Target, acyl-CoA-binding domain-containing protein 6 (possibly one domain of it): MGLKEEFEEHAEKVNTLTELPSNEDLLILYGLYKQAKFGPVDTSRPGMFSMKERAKWDAWKAVEGKSSEEAMNDYITKVKQLLEVAASKAST
Starting binder, a 63-residue miniprotein: MPETEKERLERNIRELLTLIREAEKRGDESPAVAAAEFLADLFLDILERKFGKEAAEAVLAEF

Co-folded model of the target and the binder:
């Protein structure tokens, strides 16, 4: 299984979580996902009229220095950590 | 009876789109809404790739 396939598999595994990750963790995943698929953010930071669009942009900007491979690995690692937390809770 | 993967995706998308629509009605522009939009987009992409554009369009048509 190649890295891109493993990345896509773990993107799908987010759907199996019984409790949603925190908004902070979801935005981290968002930035890594966008960097992995599309490369560095290529737009200007959104204006003050929408804090949600600014939050998304900031999350993507924060990882712009990562290669596609680094972003995929970091995404996979993050999802594995979230799955471990969820499995720990389900076992009790 | 266990949920199929398709059913789980559809349920999760519906919950997220409901949350997003309610946030829009109240003018909520918080980072929490951004997180929900990411998940909705992610799950819609998965639904389309695995189960076809028609499946994704059907769920979106509910909203």

The target belongs to a family of proteins that bind fatty acyl-CoA molecules. The surface at stake here is mostly helical, and it offers three kinds of chemistry. Around Glu12 and Asn15 it is acidic and polar. Around Leu20, Leu26, Leu29, Tyr30 and Tyr33 it is greasy and aromatic. Around Lys52 and Lys56 it is positively charged.

The starting binder meets this surface with two helices and the loop between them. On helix 1, Arg8, Leu9 and Asn12 gather around the target's Asn15, while Glu5 sits near the target's Glu12, a like charge. Glu29, in the loop, bonds with the target's Ser50 and Lys52. Helix 2 does most of the work: Glu37 pairs with the two lysines, Phe38, Leu39 and Leu42 cover the greasy patch, and Arg49 and Lys50 both pair with Glu12.

Every structure and every effect on binding described here is a computed estimate, and none has been tested in the lab. Each variant is compared with the template, meaning the best design so far, and its edits are carried forward only if it becomes the new template.

Glu37 to Asn with Leu42 to His, and predicted binding to the target: sharply downward. Both residues sit on helix 2. In the template, Glu37 forms salt bridges with the target's Lys52 and Lys56, and Leu42 rests on its Tyr33. The variant's modeled pose is too uncertain to read new contacts from. Asn has no charge to offer the lysines, which may be part of the problem, but the two edits are not separated. The template stays.

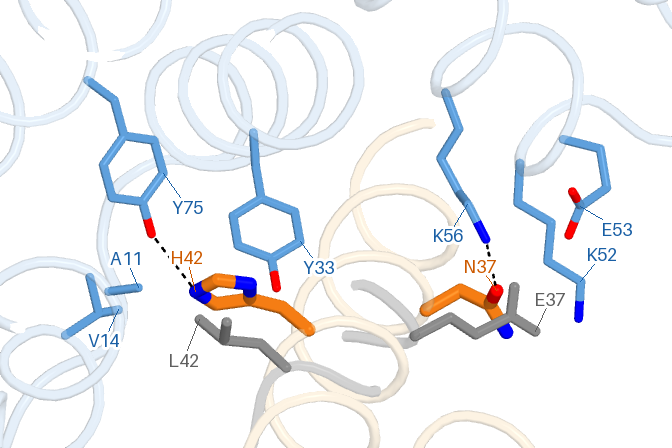
Close-up of Glu37 to Asn and Leu42 to His, old side chains gray and new ones orange, with the target's Tyr33, Lys52, Glu53 and Lys56 among the residues in blue. In every panel, a dashed line is a polar contact in that particular model; only those that persist from model to model count as bonds in the text.

The Leu42 to Tyr variant's affinity for the target is estimated to be lower than that of the template. Tyr42 still lies against the target's Tyr33 and gains plenty: contact with Ala11, a hydrogen bond to that residue's backbone, and another to Tyr75. Elsewhere, though, Glu37 loses its packing on Lys56, and Arg49 loses its salt bridge with Glu12. The larger, more polar side chain probably costs more in its surroundings than it earns. The template is unchanged.

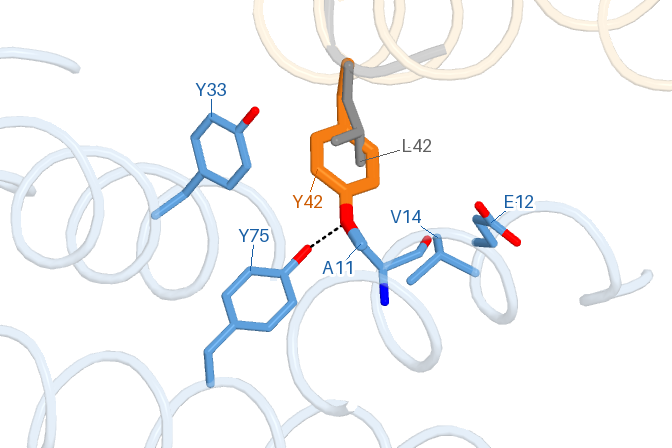
Close-up of Leu42 to Tyr, with the target's Ala11, Tyr33 and Tyr75 among the residues drawn.

Here Ala34 to Pro is predicted to lower binding by a wide margin. Ala34 is a small helix 2 residue that touches the target's Lys52 and Lys56. With Pro34 the model gives no dependable arrangement, so its contacts cannot be compared. Proline's ring restricts the backbone, which may not suit this stretch of helix. The edit is dropped.

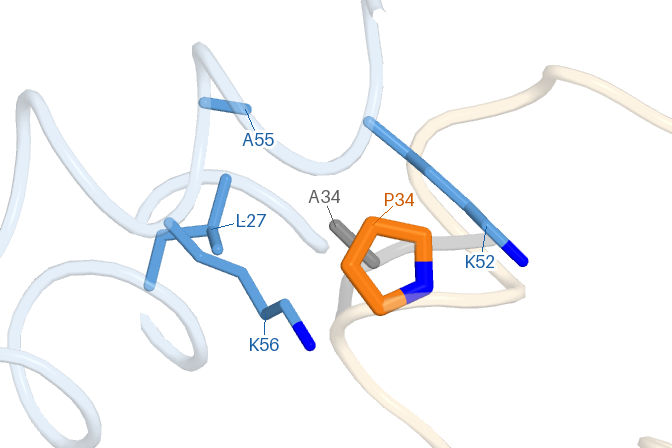
Close-up of Ala34 to Pro, with the target's Leu27, Lys52, Ala55 and Lys56.

Val59 to Ile likely leaves complex formation about where it was, according to the prediction. Residue 59 is on helix 3, away from the target, and neither side chain makes a lasting contact with it. Lys50 loses its packing on the target's Glu12, with little predicted effect. Swapping one greasy side chain for a slightly larger one, away from the interface, would be expected to matter little. The edit is not kept.

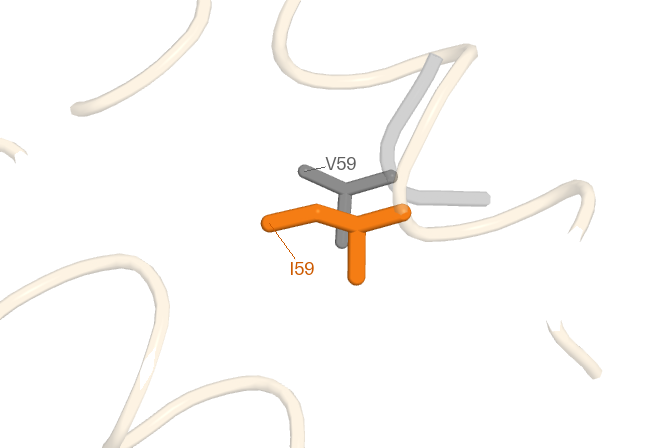
Close-up of Val59 to Ile; no target residue lies close enough to be drawn.

Predicted consequence of Glu29 to Gln: binding essentially preserved. This loop residue loses its hydrogen bond to the target's Ser50, but it keeps its packing on Lys52 and the backbone-to-backbone hydrogen bond there. Lys50 also loses its packing on Glu12. Gln is close to Glu in size but uncharged, so the charge at position 29 seems to matter little. The template stays as it is, with Glu29.

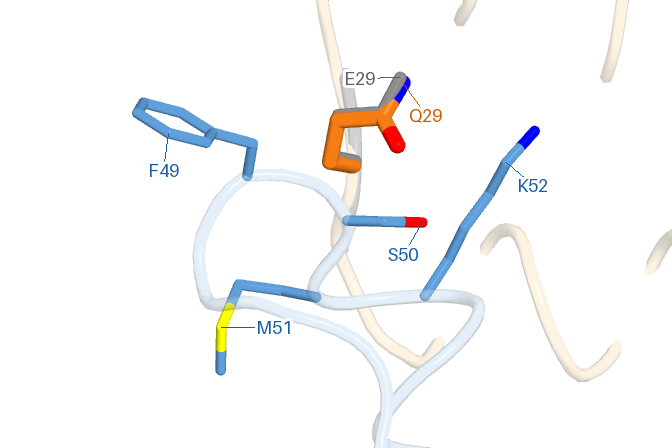
Close-up of Glu29 to Gln, with the target's Phe49, Ser50, Met51 and Lys52.

Glu29 to Phe with Phe38 to Val, and predicted binding to the target: a large move downward. The first edit is in the loop beside the target's Lys52. The second is on helix 2, where Phe38 lies against Leu29, Tyr30 and Tyr33. No trustworthy pose emerges for the pair. Val is smaller and not aromatic, so it may fill this greasy, aromatic patch poorly, though the loop edit could share the blame. Neither is carried forward.

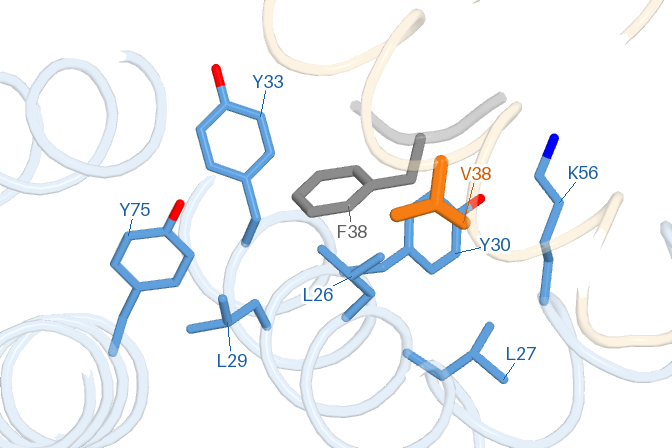
Close-up of Phe38 to Val, with the target's Leu29, Tyr30 and Tyr33 among the residues drawn.

The Met1 to Gly variant's affinity for the target is estimated to be far higher than that of the template. Residue 1 sits in the loose stretch before helix 1, and neither Met nor Gly makes a lasting contact with the target. The one change noted at the interface is a loss, Lys50's packing on Glu12. The contacts therefore do not explain the gain. Gly1 is carried forward in the new template.

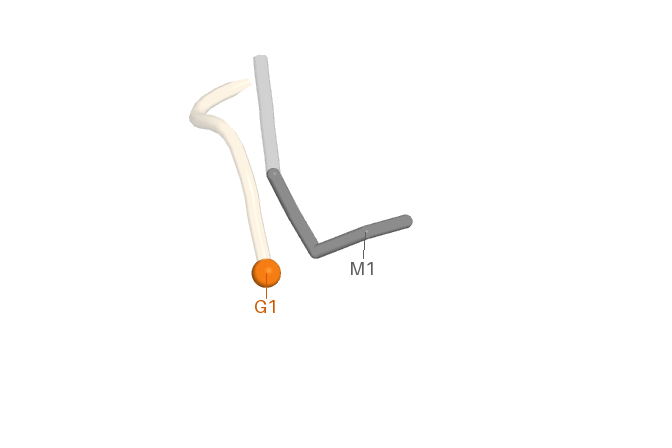
Close-up of Met1 to Gly; no target residue lies close enough to be drawn.

Here Glu5 to Phe with Glu29 to Gln is predicted to raise binding. In the current template, Glu5 makes only slight contact with the target's Asn15. Phe5 packs against Glu12, Asn15 and Thr16, and the binder's backbone at this position now hydrogen-bonds to Asn15. Gln29 keeps the loop's contacts with Lys52, and Lys50 regains its packing on Glu12. Replacing a negative charge near Glu12 with a large greasy ring is a plausible source of the gain. Gln29 alone was predicted to be roughly neutral in the earlier template, which points the same way without proving it. Both edits join Gly1 in the template.

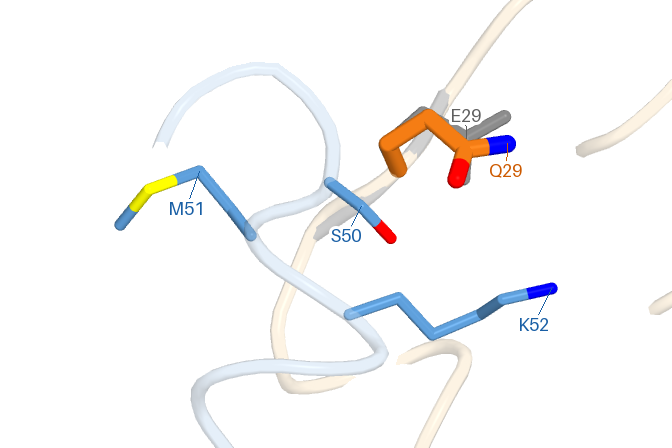
Close-up of Glu29 to Gln, with the target's Ser50, Met51 and Lys52.

Ile46 to Tyr likely disfavors complex formation, and the predicted drop is large. On helix 2, Ile46 packs against the target's Glu12. Tyr46 keeps that contact, adds Ala11 and forms a hydrogen bond with Glu12. In exchange, Lys50 loses both its packing and its salt bridge with Glu12, and the backbone hydrogen bond at Phe5 disappears. The bulkier side chain may be displacing a more valuable charged partner. Ile46 remains.

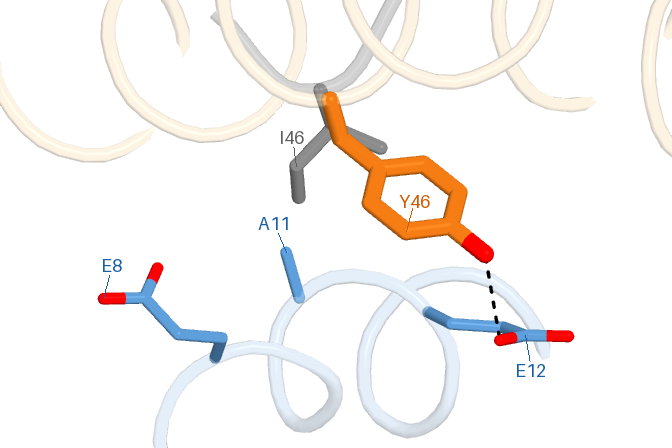
Close-up of Ile46 to Tyr, with the target's Glu8, Ala11 and Glu12.

Predicted consequence of Lys50 to Ser: much weakened binding. Lys50, near the end of the helix 2 contact surface, packs on the target's Glu12 and forms a salt bridge with it. Ser50 is left with only a marginal contact. Arg49 picks up a salt bridge with the target's Glu8, but this does not appear to compensate. Ser is short and uncharged, so it cannot replace the lost ion pair. The template keeps Lys50.

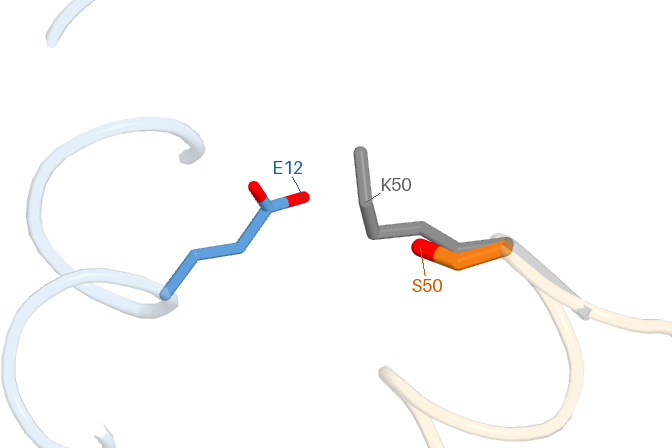
Close-up of Lys50 to Ser, with the target's Glu12.

Ile46 to Leu with Lys50 to Phe, and predicted binding to the target: strongly downward. Both new side chains still pack on the target's Glu12, but Phe50 cannot form the salt bridge that Lys50 made. At the other end of the interface, Phe5 loses its packing and its backbone hydrogen bond with Asn15. The missing positive charge opposite Glu12 is a likely factor, although the pair leaves the effect of Leu46 unknown. Both edits are set aside.

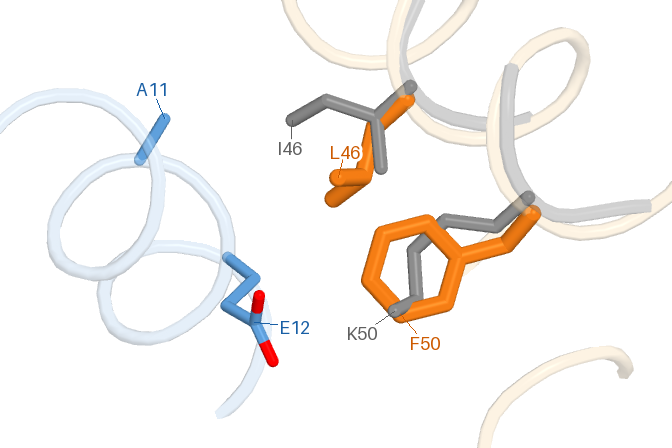
Close-up of Ile46 to Leu and Lys50 to Phe, with the target's Ala11 and Glu12.

The Ala35 to Trp variant's affinity for the target is estimated to be far lower than that of the template. Ala35 is a small helix 2 residue that touches the target's Asn23 and Leu26. Trp35 yields no reliable pose, so its contacts cannot be described. Its side chain is far larger than Ala's, and there may simply be no room for it. Ala35 stays.

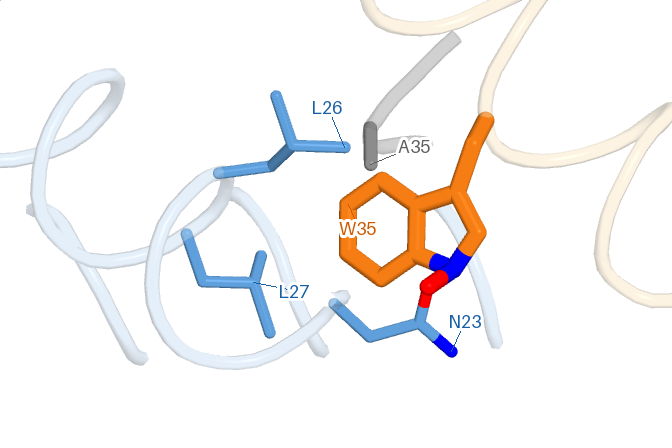
Close-up of Ala35 to Trp, with the target's Asn23, Leu26 and Leu27.

Here Leu9 to Ser is predicted to lower binding. On helix 1, Leu9 packs on the target's Asn15, and Ser9 hardly reaches it. The neighbors shift too: Asn12 gains a hydrogen bond to the backbone of Asn15, while Arg8 loses its packing there and Phe5 its backbone hydrogen bond. Ser is smaller and more polar than Leu, so it probably covers this spot less well. The edit is not carried forward.

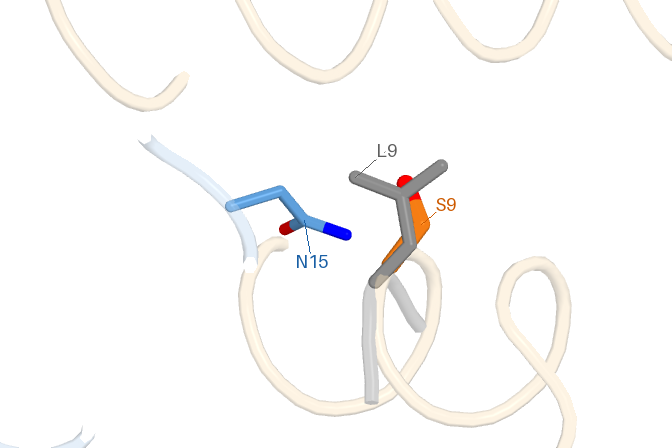
Close-up of Leu9 to Ser, with the target's Asn15.

Leu17 to Met with Ala35 to Leu likely disfavors complex formation, by a large predicted margin. Residue 17, on helix 1, has no lasting contact with the target before or after. Leu35 keeps Asn23 and Leu26 and adds Leu27. Asn12 also gains a hydrogen bond to the backbone of Asn15, but Phe5 loses its own bond there and Leu39 loses its packing on Leu20. Extra bulk at position 35 may be disturbing the fit around it, though Met17 cannot be ruled out. The template is unchanged.

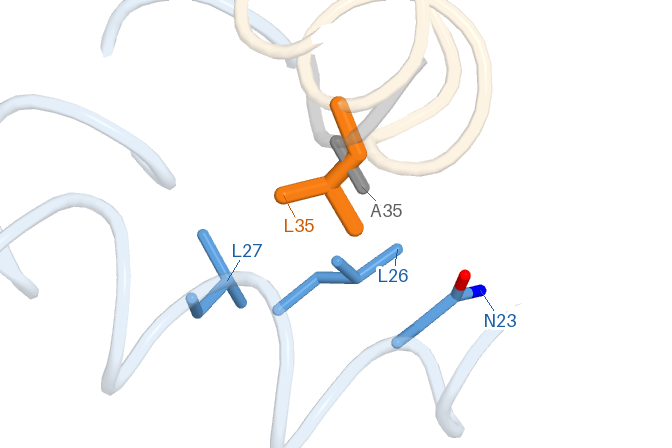
Close-up of Ala35 to Leu, with the target's Asn23, Leu26 and Leu27.

Predicted consequence of Ala32 to Ile with Lys50 to Phe: severely weakened binding. Ala32, early in helix 2, makes only a passing contact with the target's Asn23, while Lys50 holds the salt bridge with Glu12. The modeled pose is too unsettled to show what the new side chains do. Phe has no charge to pair with Glu12, a likely handicap, but the contribution of Ile32 is unresolved. Neither edit is retained.

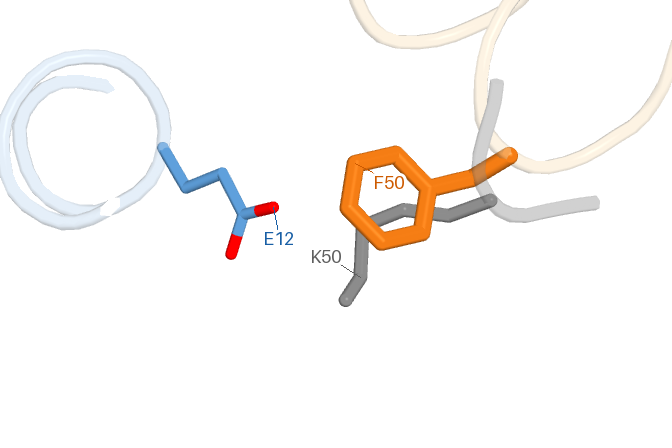
Close-up of Lys50 to Phe, with the target's Glu12.

Arg8 to Glu with Leu39 to Gly, and predicted binding to the target: far downward. On helix 1, Arg8 packs on the target's Asn15, and Glu8 makes only light contact with Asn15 and Thr16. On helix 2, Leu39 packs on Leu20 and Leu26, and Gly39 has no side chain to do so. The binder's Leu16 does reach Leu20, but Phe5 loses its backbone hydrogen bond. Lost greasy surface at position 39 is a reasonable suspect, not an isolated cause. Arg8 and Leu39 stay.

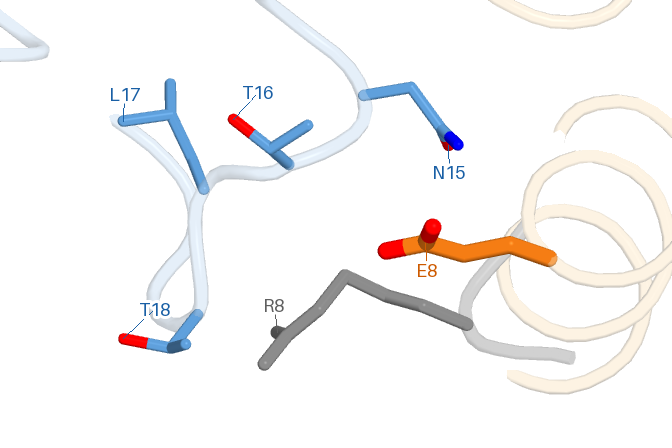
Close-up of Arg8 to Glu, with the target's Asn15, Thr16, Leu17 and Thr18.

The Phe5 to Trp, Glu37 to Leu variant's affinity for the target is estimated to be far lower than that of the template. Phe5 packs around the target's Asn15, and Glu37 forms salt bridges with Lys52 and Lys56. The model offers no firm pose for the replacements. Leu37 cannot pair with the lysines, which probably hurts, but nothing here shows how Trp5 would fare by itself. The template keeps Phe5 and Glu37.

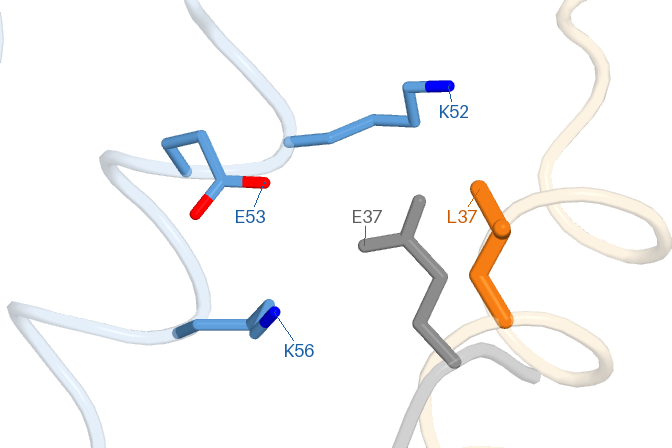
Close-up of Glu37 to Leu, with the target's Lys52, Glu53 and Lys56.

Here Leu39 to Met is predicted to lower binding. Met39 keeps its contact with the target's Leu26 but trades Leu20 for Val14. Both side chains are greasy and similar in size, so polarity is not the issue. The different shape, and the lost contact with Leu20, may be. Leu39 remains in the template.

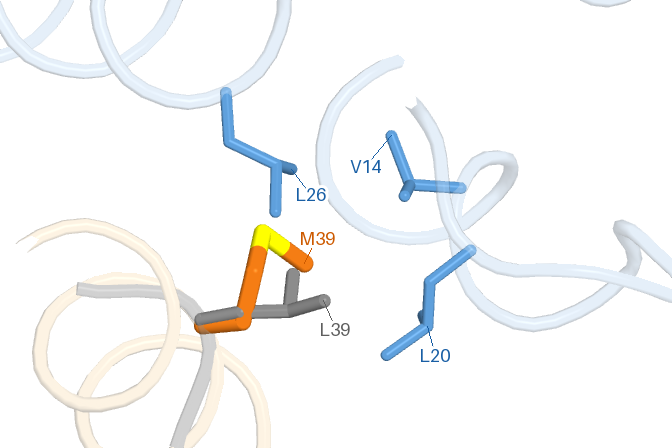
Close-up of Leu39 to Met, with the target's Val14, Leu20 and Leu26.

Leu19 to Ala with Phe38 to Trp likely leaves complex formation nearly unaffected, by prediction. Residue 19, on helix 1, has no lasting contact with the target in either form. Trp38 keeps Leu29, Tyr30 and Tyr33 and adds Leu26. Asn12 gains a hydrogen bond to the backbone of Asn15, while Glu37 loses its salt bridge with Lys56. One large aromatic ring replaces another, which may be why so little changes overall. These edits are not carried forward.

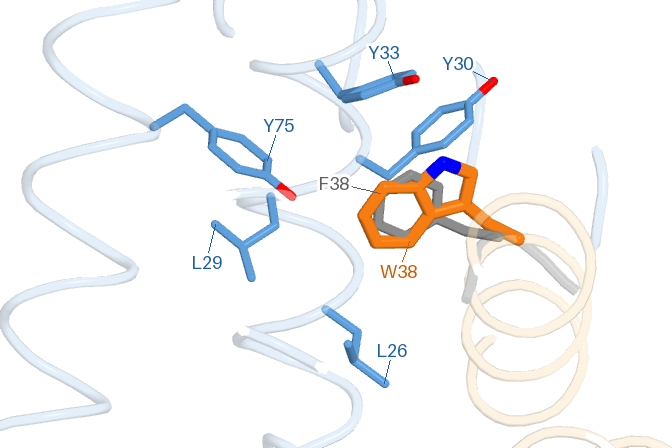
Close-up of Phe38 to Trp, with the target's Leu26, Leu29, Tyr30, Tyr33 and Tyr75.

The best design overall is therefore the starting binder with Gly1, Phe5 and Gln29, and it is predicted to bind far better than the start.

Final binder: GPETFKERLERNIRELLTLIREAEKRGDQSPAVAAAEFLADLFLDILERKFGKEAAEAVLAEF

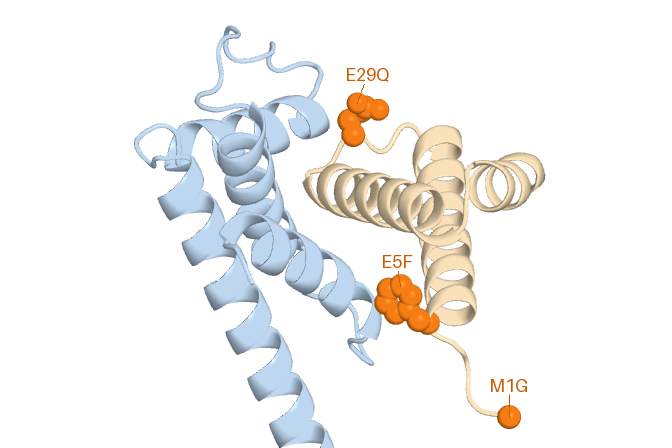
The whole final complex, target in pale blue and binder in pale orange, with the side chains that differ from the start shown as orange spheres.

What does this target want from a binder? The predictions favor a helix 2 that matches each part of the surface in turn. Facing Lys52 and Lys56, they favor a negative charge at position 37. Both uncharged replacements came out far worse, though each was paired with another edit. Facing Glu12, they favor a positive charge at position 50: Ser alone is predicted to be costly, and both pairs containing Phe fared badly too. Ile46 beside it is best left alone, since the bulkier Tyr is predicted to cost a great deal even while gaining contacts.

The greasy patch calls for well-fitted, nonpolar side chains. Position 38 suits a large aromatic, with Phe and Trp predicted to be about equal, and Val did poorly in a pair. Position 39 favors Leu over the similar Met, and position 42 favors Leu over Tyr. Position 35 should stay small, because Trp is predicted to be very harmful and Leu did no better in its pair. Proline is best avoided at position 34.

On helix 1, the surface around Asn15 favors Leu over Ser at position 9. Position 5 appears to prefer Phe to a negative charge near Glu12, although that gain came together with Gln29. The loop at position 29 tolerates either Glu or Gln.

Two cautions apply throughout. New contacts are not a reliable sign of better predicted binding, since several variants gained hydrogen bonds or packing and still fell behind. And the large predicted gain from Gly1 has no explanation at the interface, so it is better treated as an observation to test than as a rule to copy.